# Fitting an antibody to a Brevundimonas TonB family protein

This site on a TonB family protein from Brevundimonas mixes aromatic rings, charged side chains and exposed backbone. A binder has to cover the oily parts while leaving each polar group either a partner or access to water.

Target sequence: MADLRREHPPAALRARRGGRGEVSCVIRADTTLEACRLVRETPPGYGFGEAALRAARYFRFQPPTRGGVPLVGERVTFGVEFGPSPGSEAR

Starting antibody Fv: VH: QVQLVQSGAEVKKPGASVKVSCKVSGYSLTDYNVHWVRQAPGKGLEWMGGFFHLLGFSIYAQKFQGRVTMTEDTSTDTAYMELSSLRSEDTAVYYCATTEASDGFSLPLEPWGQGTLVTVSS VL: QSVVTQPPSVSAAPGQKVTISCSGSSSLLRYFSISWYQQLPGTAPKLLIYDNNKRPSGIPDRFSGSKSGTSATLGITGLQTGDEADYYCGTNTLNPPLGVFGGGTKLTVL

Co-folded model of the target and the binder:
């Protein structure tokens, strides 16, 4: 089954503008993420937060360890950038 | 097995653009995420970015933001990488490589295309 | 400058063992698995090790991998002249979690 997705957040807000969504998620034992929530989006109002929440399904994080024991359930916070980057492009 | 076959070598002048193709055979392109990695002569591997089918967007390494576009044509099972405003330091072999669609951005990458040499010279 | 670093070269005689390190920050390696790639002269890279220590089908067991703390290690036993190649580790950055490779290690079999 083919899944079609936009290259950028919703078409109504696509002005060839880049942005960033920051999310906080729980690391599962299988390295996938759950219970993700939006931390912030930059710039606001273009849907980058929701896009980052959807993208979180594609990131894999190993649970950190303490004394060799996995700390399942730990949260990680990270950003997803959608190009072009917010403001001007790096040169 | 899945095979990736890339377009042939290109010679470009500074300021031009290049578009490299990567045809997926054996399976549908939509089963994979296609990543692009380049290697300048005598240098190491440099991850450039990738396209996520399930979400329909690309993520690029910061170094290439604004100069690179990664697209796909599912009707021909072909992925593309276009690099604009070429400079001599963009001379490299450009590889496509895959992960399964469910594997996300995580390495590892397997298989790899054969590579496409792009030479930028005046 | 690489997020992960490798020695630029290693060498050993046929039949010996060699190890190749891949070092990064503890926070980065804490969250991401390591893969290893062999690149024979004039060819595309080939996956040797994934998920820190697993071999894809067709990779002989004289190739091994491990990861601890701030480093990962590729081990190659029973060296053959055909093992002469460049070896790369690969992983992800944290923020954003993008792909990244070490600088590569040239293995010479003397």
């Amino acid at each position: 089954m083919a899944d079609l997705r936009r290259e950028h957040p919703p078409a109504a807000l696509r002005a060839r503008r880049g942005g960033r969504g920051e999310v906080s998620c729980v690391i599962r034992a299988d390295t996938t993420l759950e219970a993700c929530r939006l931390v912030r989006e930059t710039p606001p109002g273009y849907g980058f937060g929701e896009a980052a929440l959807r993208a979180a399904r594609y990131f894999r994080f190993q649970p950190p360890t303490r004394g060799g024991v996995p700390l399942v359930g730990e949260r990680v916070t990270f950003g997803v950038e959608f190009g072009p980057s917010p403001g001007s492009e790096a040169r | 097995q899945v095979q990736l076959v890339q377009s042939g070598a290109e010679v470009k002048k500074p300021g031009a653009s290049v578009k490299v193709s990567c045809k997926v055979s054996g399976y549908s392109l939509t089963d994979y995420n296609v990543h692009w990695v380049r290697q300048a002569p005598g240098k190491g591997l440099e991850w450039m970015g990738g396209f996520f089918h399930l979400l329909g967007f690309s993520i690029y390494a910061q170094k290439f933001q604004g100069r690179v576009t990664m697209t796909e044509d599912t009707s021909t099972d072909t992925a593309y990488m276009e690099l604009s405003s070429l400079r001599s330091e963009d001379t490299a072999v450009y590889y496509c490589a895959t992960t399964e669609a469910s594997d996300g951005f995580s390495l590892p990458l397997e298989p790899w295309g054969q590579g496409t040499l792009v030479t930028v010279s005046s | 400058q690489s997020v992960v670093t490798q020695p630029p070269s290693v060498s050993a005689a046929p039949g010996q063992k060699v190890t190749i390190s891949c070092s990064g920050s503890s926070s980065l390696l804490r969250y991401f698995s390591i893969s290893w790639y062999q690149q024979l002269p004039g060819t595309a890279p080939k996956l040797l090790i994934y998920d820190n220590n697993k071999r894809p089908s067709g990779i002989p067991d004289r190739f091994s991998g491990s990861k601890s703390g701030t480093s990962a290690t590729l081990g190659i036993t029973g060296l053959q002249t055909g093992d002469e190649a460049d070896y790369y580790c690969g992983t992800n950055t944290l923020n954003p979690p993008l792909g990244v490779f070490g600088g590569g290690t040239k293995l010479t079999v003397l």

All structures and outcomes here are computed, and none has been confirmed by experiment. Numbering is sequential along each chain. Binder residues are marked heavy or light, and unmarked residues belong to the target. Each mutant is made from and compared with the working design, the best so far.

## 1. Heavy L54I and light R30M

Does heavy L54I with light R30M make this binder stickier to the target?

Result: No, it is predicted to be less sticky. In the starting design, heavy L54 rests against Y58 and light R30 against P64. The mutant cannot be placed reliably, so neither mutation can be singled out.

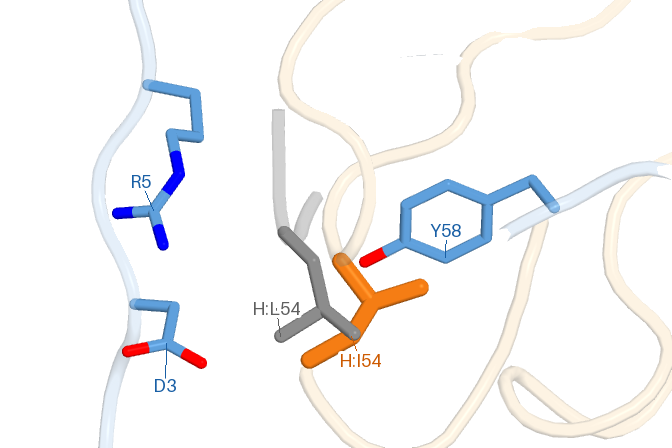
Heavy L54I overlaid on the earlier pose near D3, R5 and Y58, with the old side chain gray, the new one orange and target residues blue. Here and below, any dashes link polar atoms that lie close in one sampled model; the text goes by what most predictions agree on, which may be fewer bonds.

## 2. Heavy S106N and light N95D

Is the mutant with heavy S106N and light N95D a stronger or weaker binder than the working design?

Result: Stronger, by prediction, and both mutations are kept. Heavy N106 still lies against R60 and adds a hydrogen bond to its backbone. Light D95 turns a hydrogen bond with R20 into a salt bridge, keeps the bond to the G79 backbone and meets F78. The longer amide, the charge pairing or both may help.

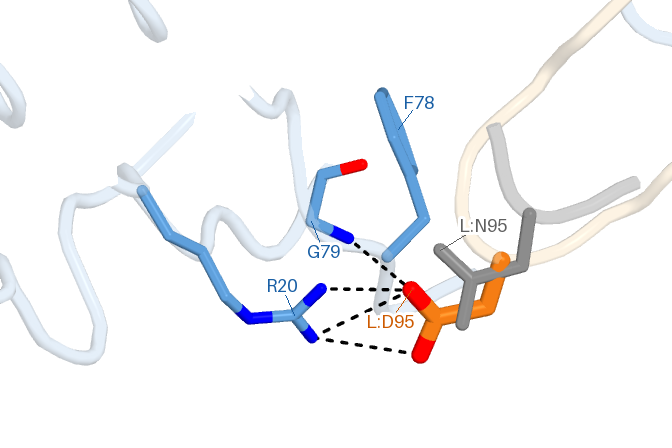
Light N95D with R20, F78 and G79.

## 3. Light Y31W/L94F

What is the binding outcome of light Y31W/L94F?

Result: A large predicted reduction. Light Y31 nestles among I27, F61 and P64 and bonds backbone to backbone with Q62, while light L94 also touches F61. Larger rings may crowd this patch, though there is no dependable pose to show it.

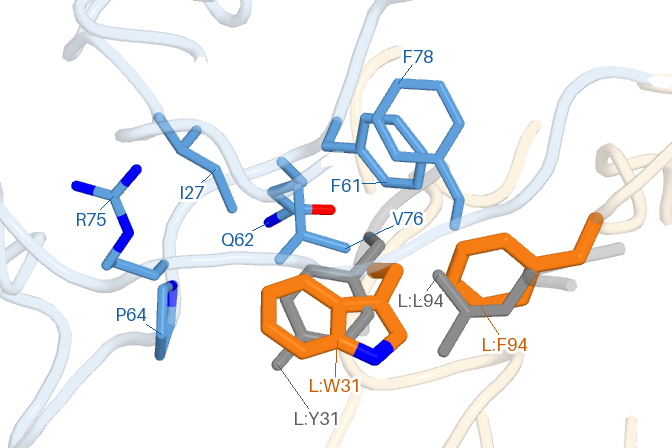
Light Y31W/L94F with I27, F61, Q62, P64, V76 and F78.

## 4. Light R30H/D95T

Would light R30H/D95T bind more weakly than the working design, or more strongly?

Result: Far more weakly, the prediction says. Light R30 contacts P64, and light D95 pairs with R20. Threonine cannot supply that negative charge, a possible cost, but the mutant's position is unresolved.

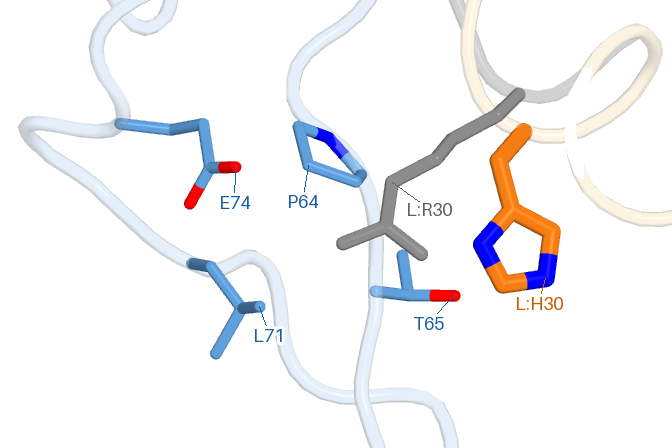
Light R30H overlaid on the earlier pose near P64, T65, L71 and E74.

## 5. Heavy S102Y and light P96H

Do heavy S102Y and light P96H make the binder stickier?

Result: No, it is computed to be much less sticky. Heavy S102 bonds to R60 through its backbone, and light P96 only grazes G79 and E81. These modest contacts do not explain the loss, and the new ones are uncertain.

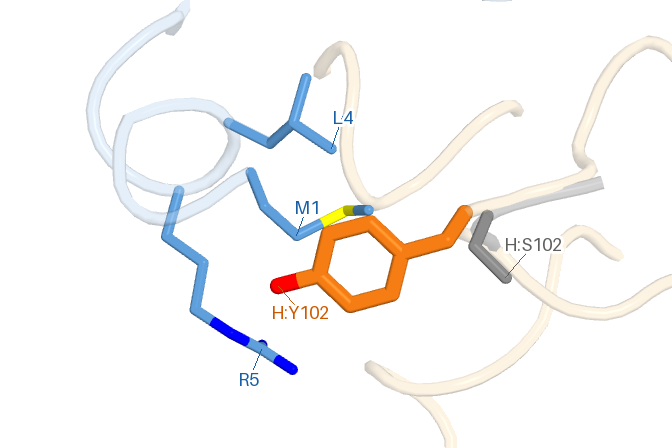
Heavy S102Y overlaid on the earlier pose near M1, L4 and R5.

## 6. Light F32L/P97I

Is light F32L/P97I a stronger or weaker binder than the working design?

Result: Weaker, as modelled. Light L32 loses the former ring's contact with F61 and merely brushes Q62, while light I97 keeps F59 but loses F78. The binder shifts, drawing heavy F52 and heavy L54 off Y58. New contacts elsewhere apparently fail to repay the lost aromatic packing.

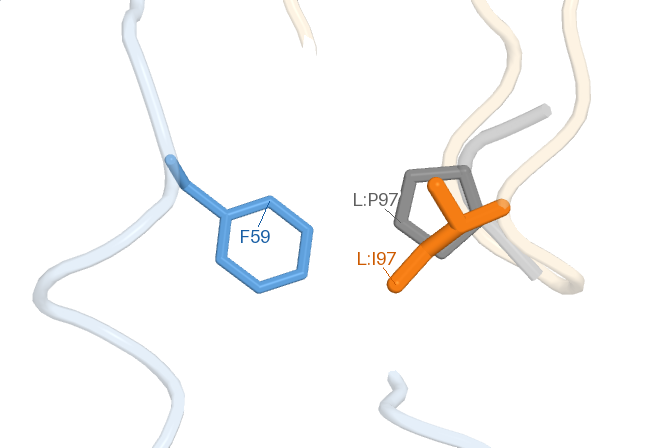
Light P97I beside F59, with the old binder overlaid on the new pose.

## 7. Light D95I/P96Y

What happens to binding with light D95I/P96Y?

Result: A large computed reduction, with no trustworthy pose. Isoleucine cannot reproduce the salt bridge from light D95 to R20. Tyrosine adds bulk where light P96 skims G79 and E81, so either mutation could contribute.

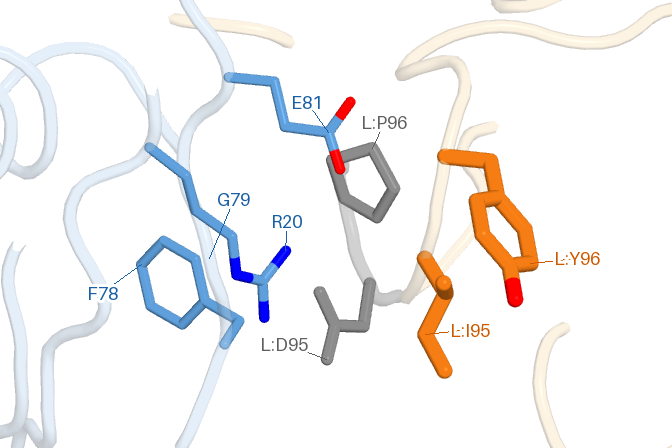
Light D95I/P96Y overlaid on the earlier pose near R20, F78, G79 and E81.

## 8. Heavy F52M and light P96Q

Would heavy F52M with light P96Q weaken or strengthen binding?

Result: It is expected to strengthen it, and both mutations carry forward. Heavy M52 retains Y58 and F59 and also reaches A55, perhaps because a flexible side chain fits this helix better. Light Q96 only brushes E81.

Elsewhere, heavy F51 gains P86, heavy I59 gains V80 and heavy Q65 bonds to the F82 backbone. The gain comes even though light D95 loses its R20 salt bridge and F78 contact, and heavy N106 its packing against R60.

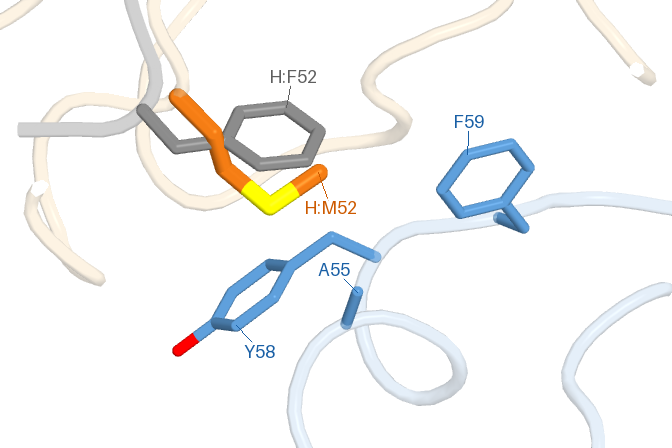
Heavy F52M with A55, Y58 and F59.

## 9. Heavy H53F/L107N

Does heavy H53F/L107N make the binder stickier?

Result: Yes, it is predicted to be stickier and becomes the working design. Where heavy H53 hardly reaches R6, heavy F53 lies against it and bonds to it through the backbone. Heavy N107 largely gives up the leucine's contact with R60, while heavy D103 gains a salt bridge there. Better partners for either arginine could account for the gain.

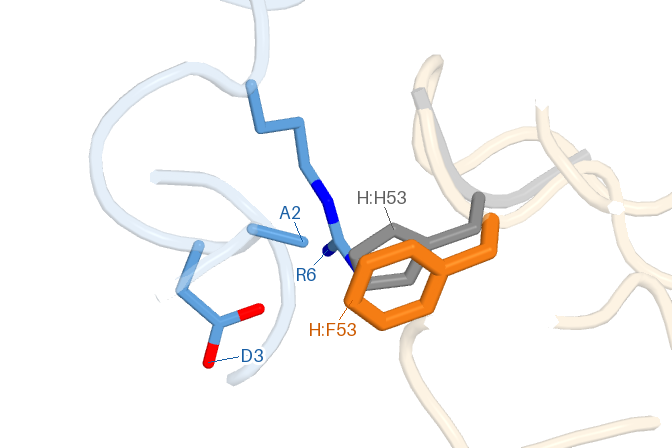
Heavy H53F with A2, D3 and R6.

## 10. Light R30E/D95N

Is light R30E/D95N a stronger or weaker binder than the working design?

Result: Weaker, by prediction. Light R30 now contacts P64 and forms a salt bridge with E74, whereas light E30 pairs with R66 in a different pose. Charge reversal may disfavor the earlier arrangement. Light position 95 only trades faint contacts with R20 and G79 for one with T77.

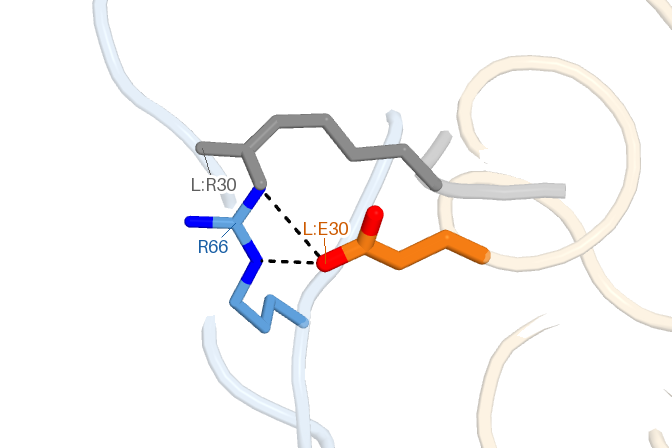
Light R30E beside R66, with the old binder overlaid on the new pose.

## 11. Heavy N106Y and light D95N

What is the binding outcome of heavy N106Y with light D95N?

Result: A large predicted reduction. Heavy N106 touches F59 and bonds to the R60 backbone, but heavy Y106 finds no stable partner, suggesting that a compact amide fits better. Heavy D103 also loses R60, and heavy M52 loses Y58. Light N95 gains a hydrogen bond to R20, apparently too little to compensate.

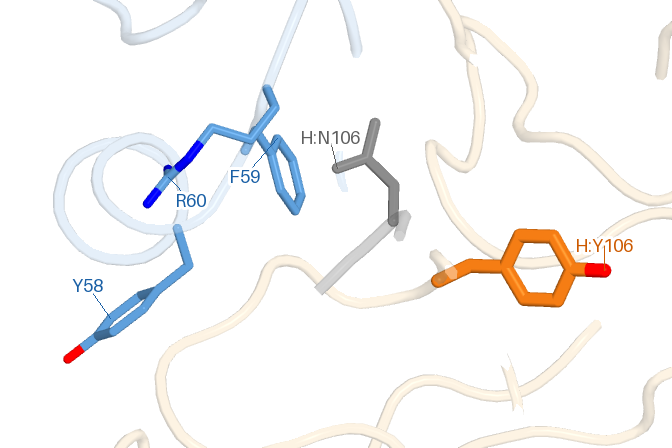
Heavy N106Y with Y58, F59 and R60.

## 12. Heavy N106S and light R30T

Would heavy N106S with light R30T bind more weakly or more strongly?

Result: Far more weakly, as computed. Heavy S106 holds neither F59 nor the R60 backbone, and light T30 trades P64 and E74 for a glancing contact with E81. The binder shifts, and heavy D103 loses its salt bridge. Both replacements may be too short to reach the old partners.

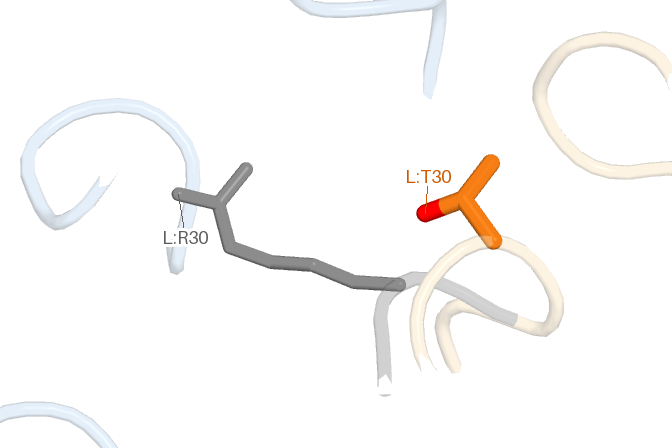
Light R30T, with the old binder overlaid on the new pose and no target residue close enough to draw.

## 13. Heavy F57Y and light L94I

Do heavy F57Y and light L94I make the binder stickier?

Result: No, it is predicted to be far less sticky and has no reliable placement. Heavy F57 sits among P10, L13, A51 and F82, and light L94 against F61 and F78. These nonpolar surroundings may tolerate an added hydroxyl or a relocated branch poorly.

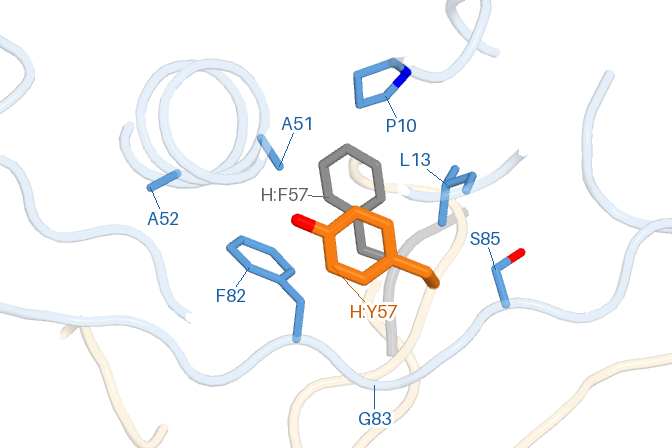
Heavy F57Y overlaid on the earlier pose near P10, L13, A51 and F82.

## 14. Heavy F105L and light R30D

Is the mutant with heavy F105L and light R30D a stronger or weaker binder?

Result: Much weaker, as modelled, and differently docked. Heavy F105 lies against Y58 and pairs with its backbone, whereas heavy L105 meets F59, F61 and the R60 backbone. Light D30 pairs with R66 in place of the arginine's E74. The replacement contacts seem to support a poorer overall fit.

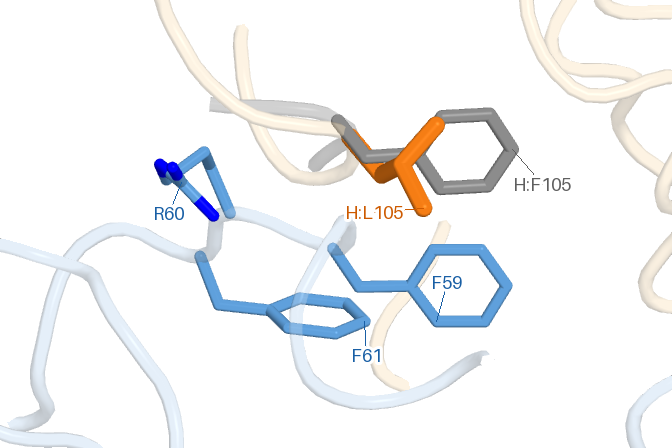
Heavy F105L with F59, R60 and F61, the old binder overlaid on the new pose.

## 15. Heavy I59K and light Y31M

What happens to binding with heavy I59K and light Y31M?

Result: A large computed reduction, with the pose left uncertain. Heavy I59 covers F59, V80 and F82, where a charge is probably costly to bury. Methionine also lacks the ring that light Y31 sets among I27, F61, P64 and V76, and the hydroxyl that likely bonds to E74.

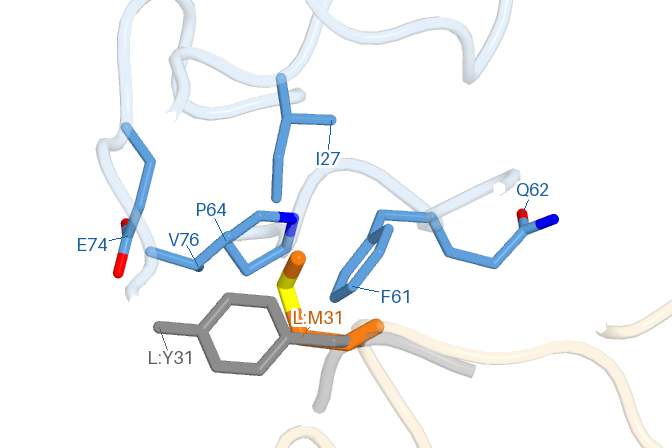
Light Y31M overlaid on the earlier pose near I27, F61, P64, E74 and V76.

## 16. Heavy S58G and light S33G

Would heavy S58G with light S33G weaken or strengthen binding?

Result: It is expected to weaken it greatly. Heavy S58 pairs backbone to backbone with G83, and light S33 touches Q62. Glycine can still make backbone bonds, so looser loops may be responsible, though no credible pose confirms this.

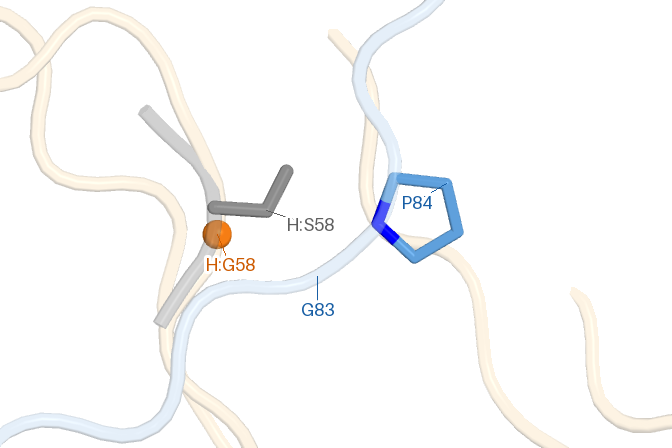
Heavy S58G overlaid on the earlier pose near G83 and P84.

## 17. Heavy L54F and light Y31L

Do heavy L54F and light Y31L make the binder stickier?

Result: No, it is computed to be much less sticky, and its contacts are unresolved. Phenylalanine may crowd the spot where heavy L54 meets Y58. Leucine may underfill the patch around F61 that light Y31 occupies, and its side chain cannot hydrogen bond to E74.

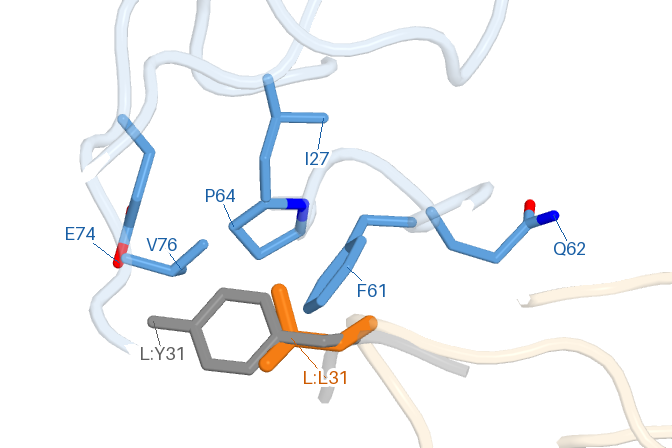
Light Y31L overlaid on the earlier pose near I27, F61, P64, E74 and V76.

## 18. Heavy S58L/I59D

Is heavy S58L/I59D a stronger or weaker binder than the working design?

Result: Far weaker, by prediction, with no dependable pose. Aspartate would bring a charge to where heavy I59 covers F59, V80 and F82. Leucine might also disturb the backbone pairing of heavy S58 with G83.

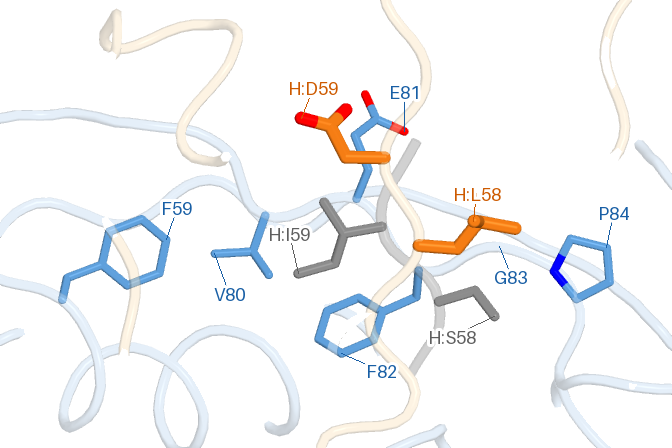
Heavy S58L/I59D with F59, V80, E81, F82, G83 and P84.

## What does this target want from a binder?

The best design overall is mutant 9, carrying heavy F52M/H53F/S106N/L107N and light N95D/P96Q. It is predicted to bind far better than the start, with moderate confidence in its modelled interface.

Final sequence: VH: QVQLVQSGAEVKKPGASVKVSCKVSGYSLTDYNVHWVRQAPGKGLEWMGGFMFLLGFSIYAQKFQGRVTMTEDTSTDTAYMELSSLRSEDTAVYYCATTEASDGFNNPLEPWGQGTLVTVSS VL: QSVVTQPPSVSAAPGQKVTISCSGSSSLLRYFSISWYQQLPGTAPKLLIYDNNKRPSGIPDRFSGSKSGTSATLGITGLQTGDEADYYCGTNTLDQPLGVFGGGTKLTVL

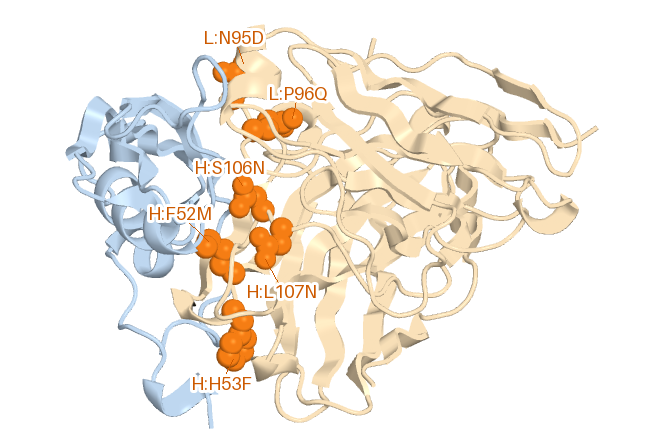
The final complex, with the target pale blue, the binder pale orange and side chains that differ from the start as orange spheres.

Because mutations come in pairs, preferences at single positions are inferences. The predictions favor nonpolar cover for the target's oily surfaces. Heavy M52, heavy L54 and heavy L55 surround Y58, heavy F57 sits by L13 and F82, and heavy I59 spans F59, V80 and F82. Light Y31 and light F32 bring rings to F61, while light L94 and light P97 cover F78.

Around that packing, they favor matched polar partners: a compact amide at heavy 106 for the R60 backbone, an acid at heavy 103 for its charge, and arginine at light 30 for E74. Backbone bonds tie heavy F53 to R6, heavy S58 to G83, heavy Y60 to E81 and heavy F105 to Y58. The R20 salt bridge appears dispensable, although every mutant that replaces light D95 fares worse.

The predictions argue against charge at heavy 59, acids at light 30, replacing light Y31 or heavy N106, and glycines at heavy 58 and light 33 together. Even the conservative pairing of heavy F57Y with light L94I fares badly, so they favor preserving side chain shape as well as chemical class at the nonpolar contacts.